# Side-chain swaps in a minibinder against a DUF3052 family protein

A lone arginine stands out from an alanine-rich patch on the target, a DUF3052 family protein from Actinomycetes. Facing it is a helical minibinder of 82 residues. Nothing here is measured: the structures and outcomes are all computed predictions.

Target sequence: MAEKQGTPLPRKLGVKPGQRVAVVNAPVTFEAALGPLPPDVTLEAAAGAATAVDSGPYDVVVWFATTRRALADAVAGADAGLLTPAGGLWIGWPKRASGIATEVDADVVREVALPTGLVDNKICAIDDAWSGVRLVLRRELRPRP

Starting binder sequence: QLVSEKEYKRLVKKFIKTMAKKIKAYKKLPNKSPRIKKLFLSEMLAVIEQYELKFKNTPKISKRFAKIAKKLKKELEKLVAQ

Predicted starting complex, target first:
């Protein structure tokens, strides 16, 4: 079925017109894999965690992580204003078949994120080499200004 | 798996380029709150750990990289203390 093959990556990630999107530590192939974006999307390839938090908030963040520390940084960013209230943080990690060394998989993402008040609500392949899970903030757990 | 000398040279060049890019971006930030400094240092440590993971099964190379990493951690601490 053409529809099953053809779901554009921005749609999978929940990118909508007018949104701000950050990408952190992406593989060099990611921007090409994204393809065309919805109208009026601002896409920023952040140099890292500090830059992304400084420039936030974003509606969608895609954060590639191969170590537990990198994952913890992404989660700390969500607590520090990385996301709009309705925003989503995607954690990308290498699929087993990719051959890329990693400490991160779906179980590790949940282990690190759930205690902080983030909840997962979607999982999908980003591409042939990377999997992703979407994390969102619980409103009642947001830090007070 | 095992990392050859040629592969090590290639990976260290890539590591240095990655670290330099991130340091340059950090230096350009207009405000460096304690939170921003902590996040930057953690991120730089994460890059170091990523490469340690690549070398973990090649003890000679892992030890060689550890010397570079120790020196770099010291310089990163100086940078964030500014």
């Amino acid at each position: 079925m053409a529809e099953k093959q053809g779901t554009p990556l921005p749609r999978k990630l929940g990118v909508k017109p007018g949104q701000r999107v950050a990408v952190v530590n992406a593989p060099v192939t990611f921007e090409a894999a994204l393809g065309p974006l919805p109208p009026d999307v601002t896409l920023e390839a952040a140099a890292g965690a500090a830059t992304a938090v400084d420039s936030g908030p974003y509606d969608v963040v895609v954060w590639f992580a191969t170590t537990r520390r990198a994952l913890a940084d992404a989660v700390a960013g969500a607590d520090a204003g990385l996301l709009t209230p309705a925003g989503g943080l995607w954690i990308g990690w290498p699929k087993r078949a990719s051959g890329i060394a990693t400490e991160v998989d779906a179980d590790v993402v949940r282990e690190v994120a759930l205690p902080t008040g983030l909840v997962d609500n979607k999982i999908c392949a980003i591409d042939d080499a990377w999997s992703g899970v979407r994390l969102v903030l619980r409103r009642e757990l947001r830090p007070r200004p | 798996q095992l990392v050859s000398e040629k592969e090590y040279k290639r990976l260290v060049k890539k590591f240095i380029k990655t670290m330099a890019k991130k340091i340059k971006a950090y230096k350009k930030l207009p405000n460096k709150s304690p939170r921003i400094k902590k996040l930057f240092l953690s991120e730089m440590l994460a890059v170091i750990e990523q490469y340690e993971l690549k070398f973990k099964n090649t003890p000679k190379i892992s030890k060689r990289f550890a010397k570079i990493a120790k020196k770099l951690k010291k310089e990163l601490e100086k940078l964030v203390a500014q």

That arginine, the target's Arg69, lies against the binder's helix 2, which supplies most of the interface. Helix 1 and the connecting loop also reach the target. Each design below makes one swap in the best design so far and is compared with it.

## Design 1: K22N

The binder's Lys22, in helix 1, hydrogen-bonds to the target's Asn25 and the backbone of Ala47. What happens with asparagine in its place?

Result: Predicted affinity falls sharply, and Lys22 stays. The binder can no longer be placed reliably on the target. Asparagine can form hydrogen bonds, but is probably too short to reach these partners.

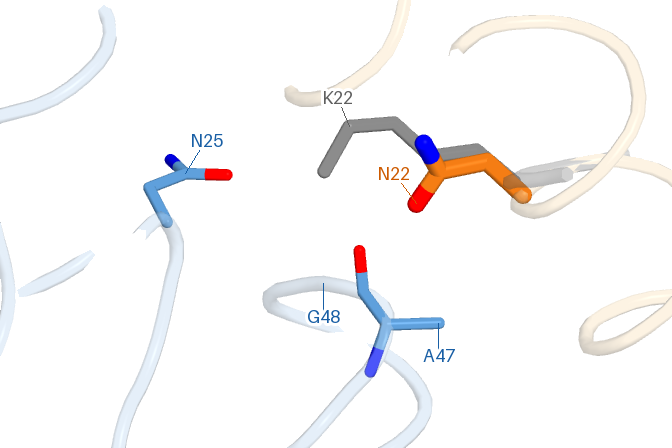
K22N near Asn25, Ala47 and Gly48, with the old side chain in gray, the new one in orange and target residues in blue. Here and below, any dashes link polar atoms that lie close in one sampled model; a bond that most other predictions lack is treated as absent in the text.

## Design 2: I36V

In helix 2, the binder's Ile36 rests against the target's Ala50. How does valine, one carbon smaller, compare?

Result: Predicted affinity falls, so Ile36 remains. Val36 lies against the target's Asp54 instead, while the binder's Leu29 loses touch with Ala50 and Asp54. The extra carbon may help support the neighbouring loop.

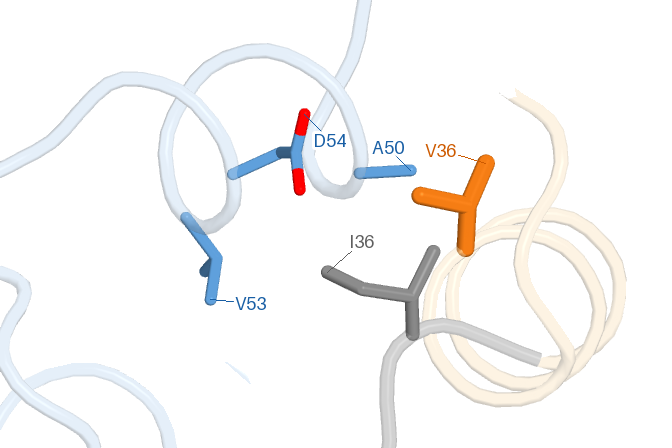
I36V beside the target's Ala50, Val53 and Asp54.

## Design 3: A46D

The binder's Ala46, in helix 2, sits against the target's Arg69 and Ala70. What does an aspartate do so near a positive charge?

Result: The swap is dropped because predicted affinity falls. Asp46 hydrogen-bonds to the target's Thr67 and still meets Arg69, but not Ala70. The binder's Glu49 and Leu53 lose their packing against Arg69 and Glu103, respectively, suggesting that a larger, charged group disturbs the helix's fit.

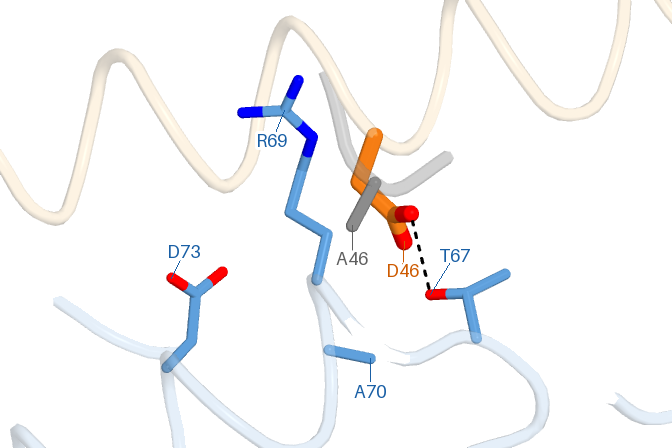
A46D with the target's Thr67, Arg69, Ala70 and Asp73.

## Design 4: P30K

Pro30, in the binder's loop, only grazes the target's Asp54. How does the design fare with lysine here?

Result: Predicted affinity rises, and P30K is carried forward. Lys30 makes no lasting contact with the target, so contacts do not explain the gain. A more flexible loop or a general attraction to the acidic surface might contribute.

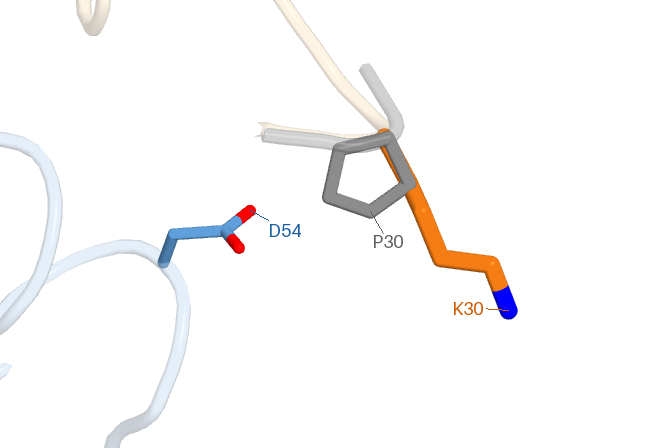
P30K near the target's Asp54.

## Design 5: K22A

Alanine replaces the binder's Lys22, the helix 1 link to the target's Asn25 and Ala47 backbone. What follows from a small, nonpolar side chain?

Result: Predicted affinity falls steeply, with no dependable binding arrangement, and the lysine is kept. Alanine and asparagine both lack its reach and charge, which points to a need for that long, amine-tipped side chain.

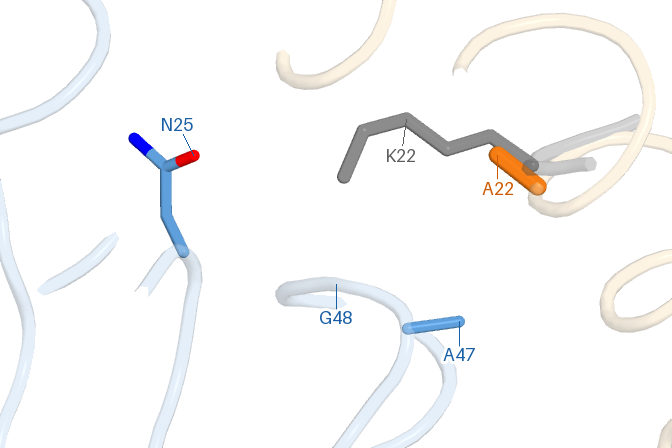
K22A beside the target's Asn25, Ala47 and Gly48.

## Design 6: L45A

The binder's Leu45, in helix 2, leans on the target's Arg69. What is the effect of trimming it to alanine?

Result: There is a large fall in predicted affinity, so Leu45 stays. Ala45 still contacts Arg69, but a methyl group probably covers much less of the arginine, whose side chain has a hydrocarbon stem as well as a charged tip.

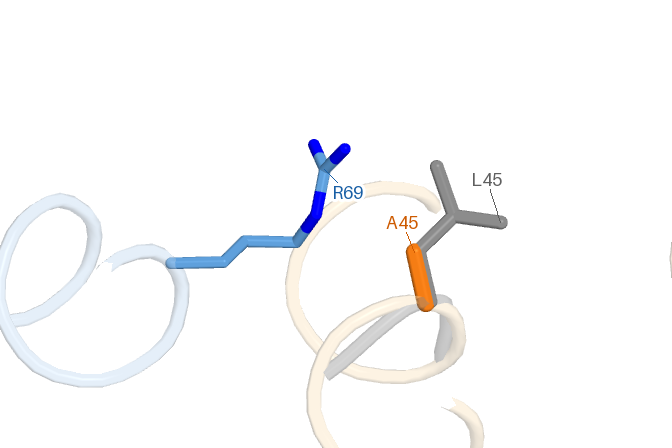
L45A next to the target's Arg69.

## Design 7: E43S

The binder's Glu43, in helix 2, lies against the target's Gly48 and Ala49 and hydrogen-bonds to the Ala49 backbone. Its own backbone bonds to the target's Asp73. How does serine compare?

Result: Predicted affinity falls a long way, and Glu43 is retained. Ser43 merely brushes Asp73. Ala49 begins a target helix, where exposed backbone NH groups suit a carboxylate, and serine probably cannot reach them.

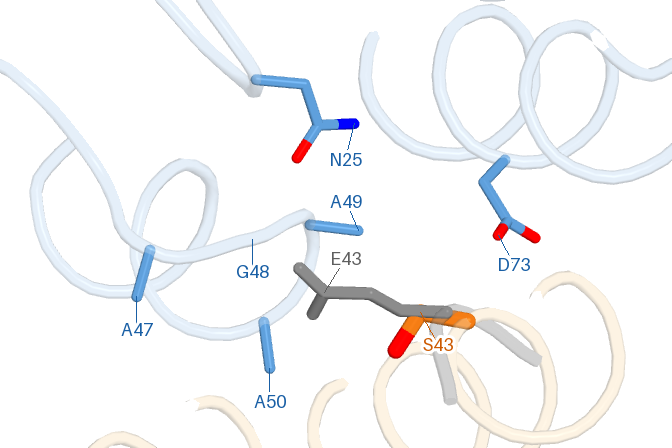
E43S with the target's Gly48, Ala49, Ala50 and Asp73.

## Design 8: L29R

Leu29, in the binder's loop, nestles against the target's Ala50 and Asp54. What happens when it becomes arginine?

Result: Predicted affinity falls sharply, leaving Leu29 in place. Arg29 forms a salt bridge with Asp54, but the binder's Lys22 loses its bond to the target's Asn25, and the binder's Ile36 comes away from Val53. An exposed charge pair seems poor compensation for the disturbed fit.

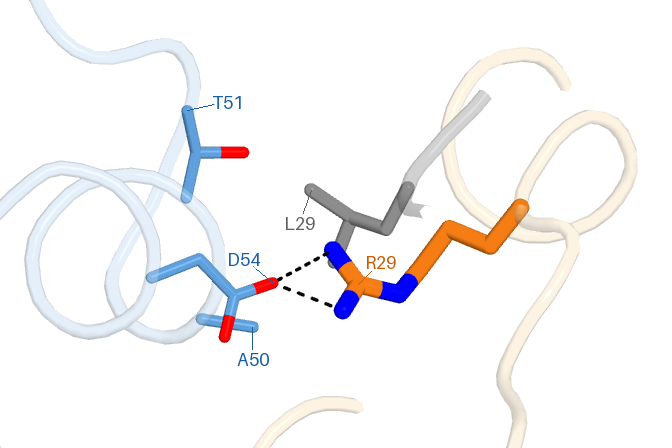
L29R beside the target's Ala50, Thr51 and Asp54.

## Design 9: R35F

Early in helix 2, the binder's Arg35 rests on the target's Ala80. How does a phenylalanine ring fare there?

Result: A steep fall in predicted affinity keeps Arg35 in the design. The variant's position on the target is uncertain, so its contacts offer no explanation. Arginine's flexibility or charge may matter at this edge.

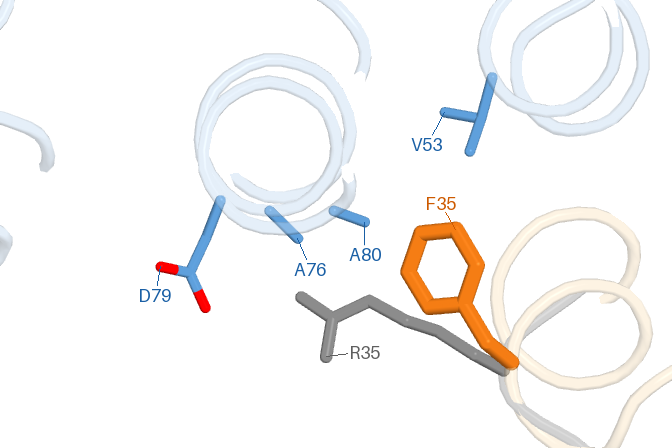
R35F, overlaid on the earlier design's pose, with the target's Val53, Ala76, Asp79 and Ala80.

## Design 10: L45W

This swap puts tryptophan at the binder's Leu45, where helix 2 meets the target's Arg69. What does the added bulk do?

Result: Predicted affinity falls, though less than with alanine, and leucine stays. Trp45 still lies against Arg69, but the binder's Ile36 loses contact with the target's Val53. Leucine may be the size that covers the arginine without shifting the helix.

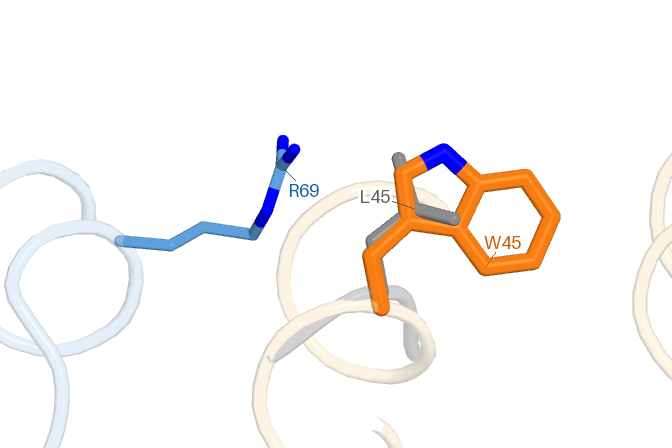
L45W next to the target's Arg69.

## Design 11: K54I

The binder's Lys54, in helix 2, has no persistent contact with the target. Does isoleucine make a difference?

Result: Predicted affinity rises, so K54I joins P30K in the best design so far. Ile54 only skims the target's Ala101, and the binder's Leu29 loses its contact with Ala50. These changes do not readily explain the gain.

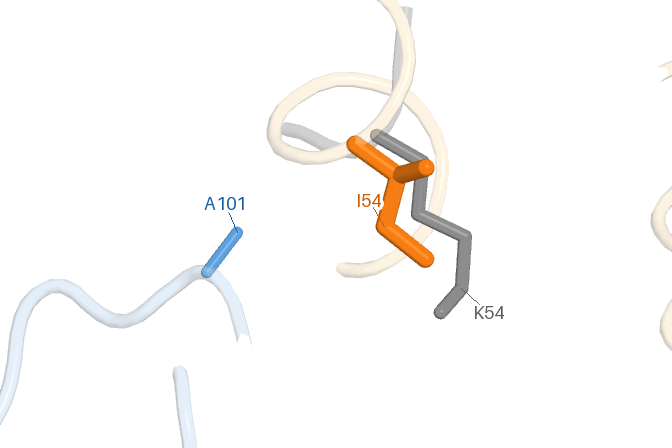
K54I near the target's Ala101.

## Design 12: L53P

In helix 2, the binder's Leu53 now sits against the target's loop residues Thr102 and Glu103. What happens with proline?

Result: Predicted affinity falls heavily, and the swap is discarded. Pro53 has no stable hold on the target, although the binder's Leu29 and Ile36 regain contact with Ala50. Proline lacks a backbone NH and may distort the helix as well as removing leucine's packing.

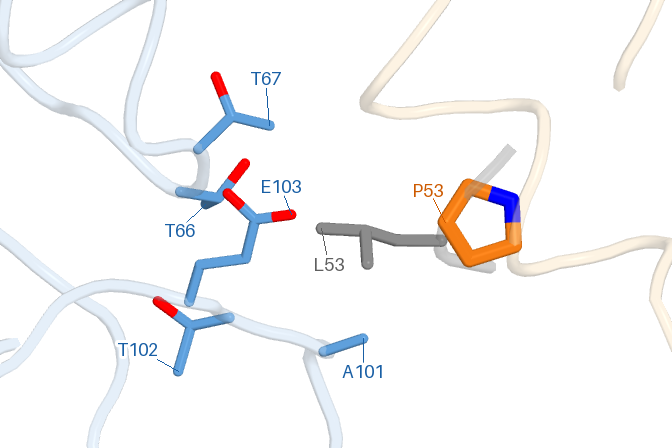
L53P with the target's Thr66, Thr67, Ala101, Thr102 and Glu103.

## Design 13: E43T

The binder's Glu43 now hydrogen-bonds to the target backbone at both Ala49 and Ala50, while keeping its contacts with Gly48 and Asp73. How does threonine perform here?

Result: Predicted affinity falls far below that of the best design so far, which keeps Glu43. No trustworthy placement of the binder emerges. Like serine, threonine offers a short, neutral side chain where a long, charged one appears to be needed.

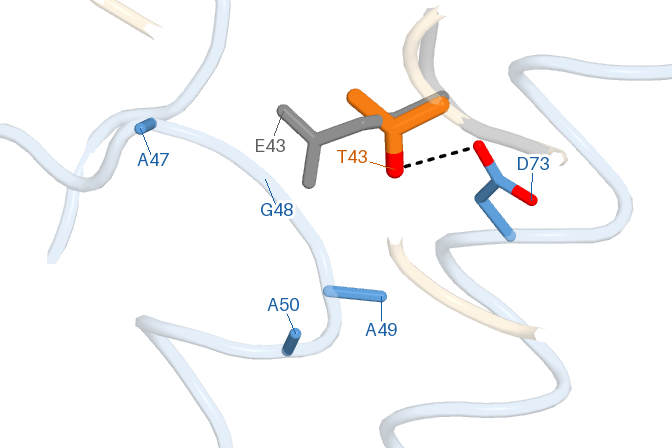
E43T beside the target's Ala47, Gly48, Ala49, Ala50 and Asp73.

## Design 14: F40W

The binder's Phe40, in helix 2, makes only glancing contact with the target's Ala50. What does tryptophan's larger ring change?

Result: Phe40 stays, since predicted affinity falls. Trp40 does settle against Ala50, and the binder's Ser42 gains a hydrogen bond to the target's Arg69. The contacts do not explain the loss, and show that touching more of the target need not help.

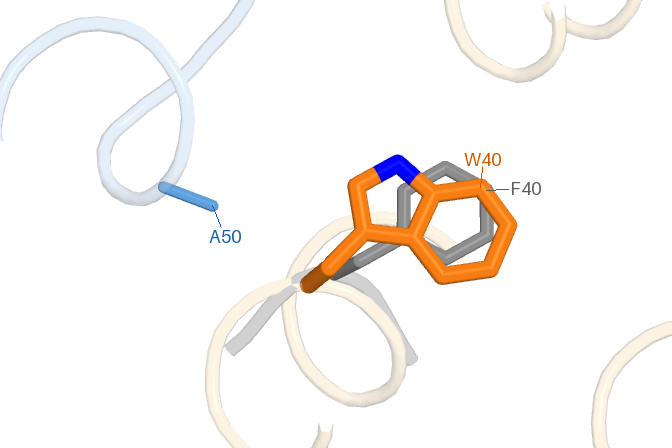
F40W near the target's Ala50.

## Design 15: L39F

In helix 2, the binder's Leu39 lies among the target's Ala49, Ala50, Val53 and Asp73. How does phenylalanine compare?

Result: Predicted affinity rises, and L39F is carried forward with P30K and K54I. Phe39 gives up Ala49 but keeps the other partners and extends to the target's Ala76, Gly77 and Ala80. The binder's Leu29 also regains Ala50. These small target residues probably leave a shallow hollow that a flat ring fills better than leucine.

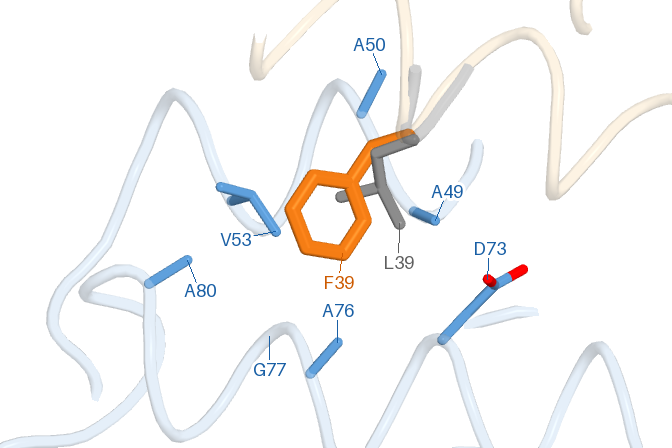
L39F among the target's Ala49, Ala50, Val53, Asp73, Ala76, Gly77 and Ala80.

## Design 16: E43R

The binder's Glu43 still rests on the target's Gly48 and Ala49 and bonds to the backbone of Ala49 and Ala50. What happens with arginine, long but oppositely charged?

Result: Predicted affinity falls drastically, and the glutamate remains. The binder has no well-defined position on the target. Arginine's side chain donates hydrogen bonds, so it is probably a poor partner for backbone NH groups, which are donors too.

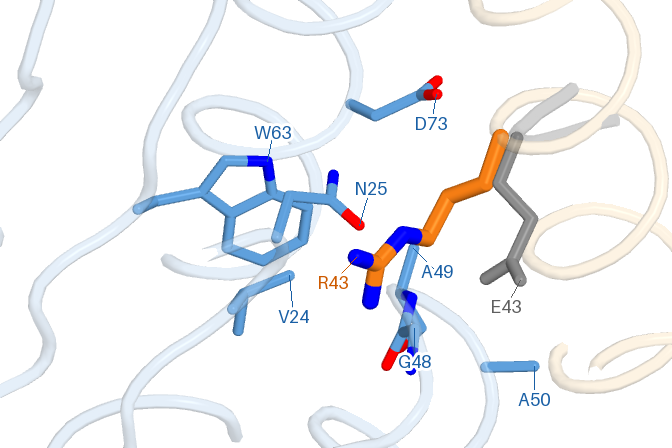
E43R, overlaid on the earlier design's pose, with the target's Asn25, Gly48, Ala49, Ala50 and Asp73.

## Design 17: Q50E

The binder's Gln50, in helix 2, lightly brushes the target's Thr66 and Thr67. What is the effect of glutamate, similar in shape but negative?

Result: Predicted affinity is essentially unchanged, and Gln50 is kept. Glu50 makes the same faint contacts, suggesting that the added charge matters little here.

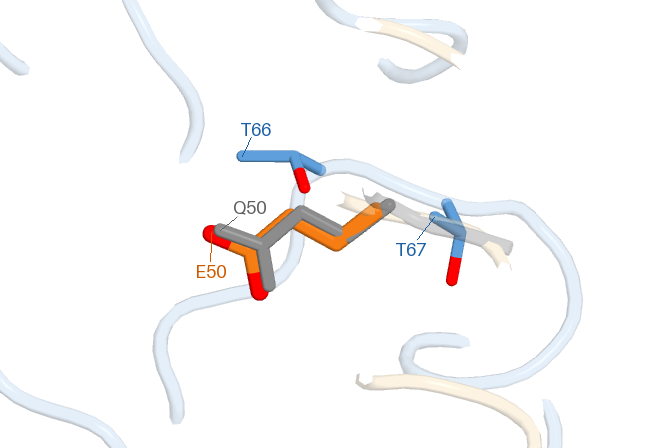
Q50E beside the target's Thr66 and Thr67.

## Design 18: E43M

Methionine replaces the binder's Glu43, which lies along the target's Gly48 and Ala49 and bonds to the Ala49 and Ala50 backbone. How does a nonpolar side chain of similar length fare?

Result: Predicted affinity falls sharply, and Glu43 stays. Met43 still meets Gly48 and Ala49, and its backbone bonds to the target's Asp73, but the bonds to the target backbone vanish. The binder's Leu29 and Ile36 also lose Ala50 and Val53, respectively. Length without the carboxylate appears insufficient.

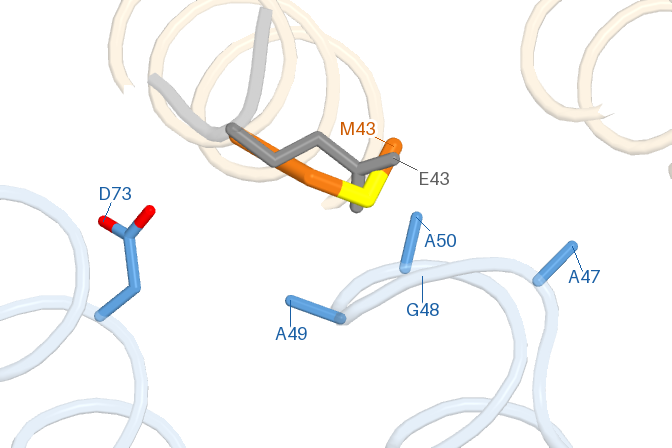
E43M with the target's Ala47, Gly48, Ala49, Ala50 and Asp73.

## The final design: P30K, L39F and K54I

Design 15 is the best overall. Its predicted affinity is far above that of the starting binder, and its interface is modelled with confidence.

Final binder sequence: QLVSEKEYKRLVKKFIKTMAKKIKAYKKLKNKSPRIKKFFLSEMLAVIEQYELIFKNTPKISKRFAKIAKKLKKELEKLVAQ

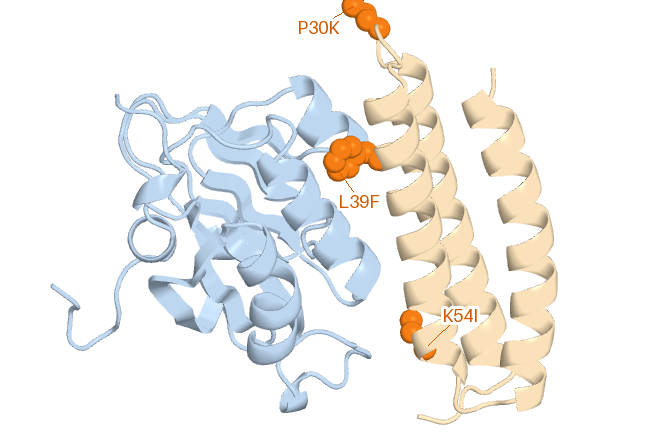
The final complex, with the target in pale blue, the binder in pale orange and the side chains changed by P30K, L39F and K54I as orange spheres.

## What this target wants from a binder

The predictions favor long, charged side chains that reach the target's backbone. The binder's Glu43 bonds to the helix start at Ala49 and Ala50, and its Lys22 reaches the Ala47 backbone as well as Asn25. Every replacement tried at either position brings a large fall in predicted affinity.

Around these anchors, they favor packing of a particular size. On the binder, that means phenylalanine at 39 for the alanine-rich hollow, Leu29 and Ile36 near the target's Asp54, Arg35 against Ala80, and Leu53 on the loop from Ala101 to Glu103. The target's Arg69 is best served by a medium-sized Leu45 and a small Ala46. The binder's Glu49 forms a salt bridge with Arg69 and its Ser42 bonds to Asp73, though neither is tested by a swap. The binder's Lys30 and Ile54 help for reasons the contacts leave unclear.

The predictions disfavor trading packing for charge at binder positions 29 and 46, shrinking 36 or 45, placing tryptophan at 40 or 45, and introducing phenylalanine at 35 or proline at 53.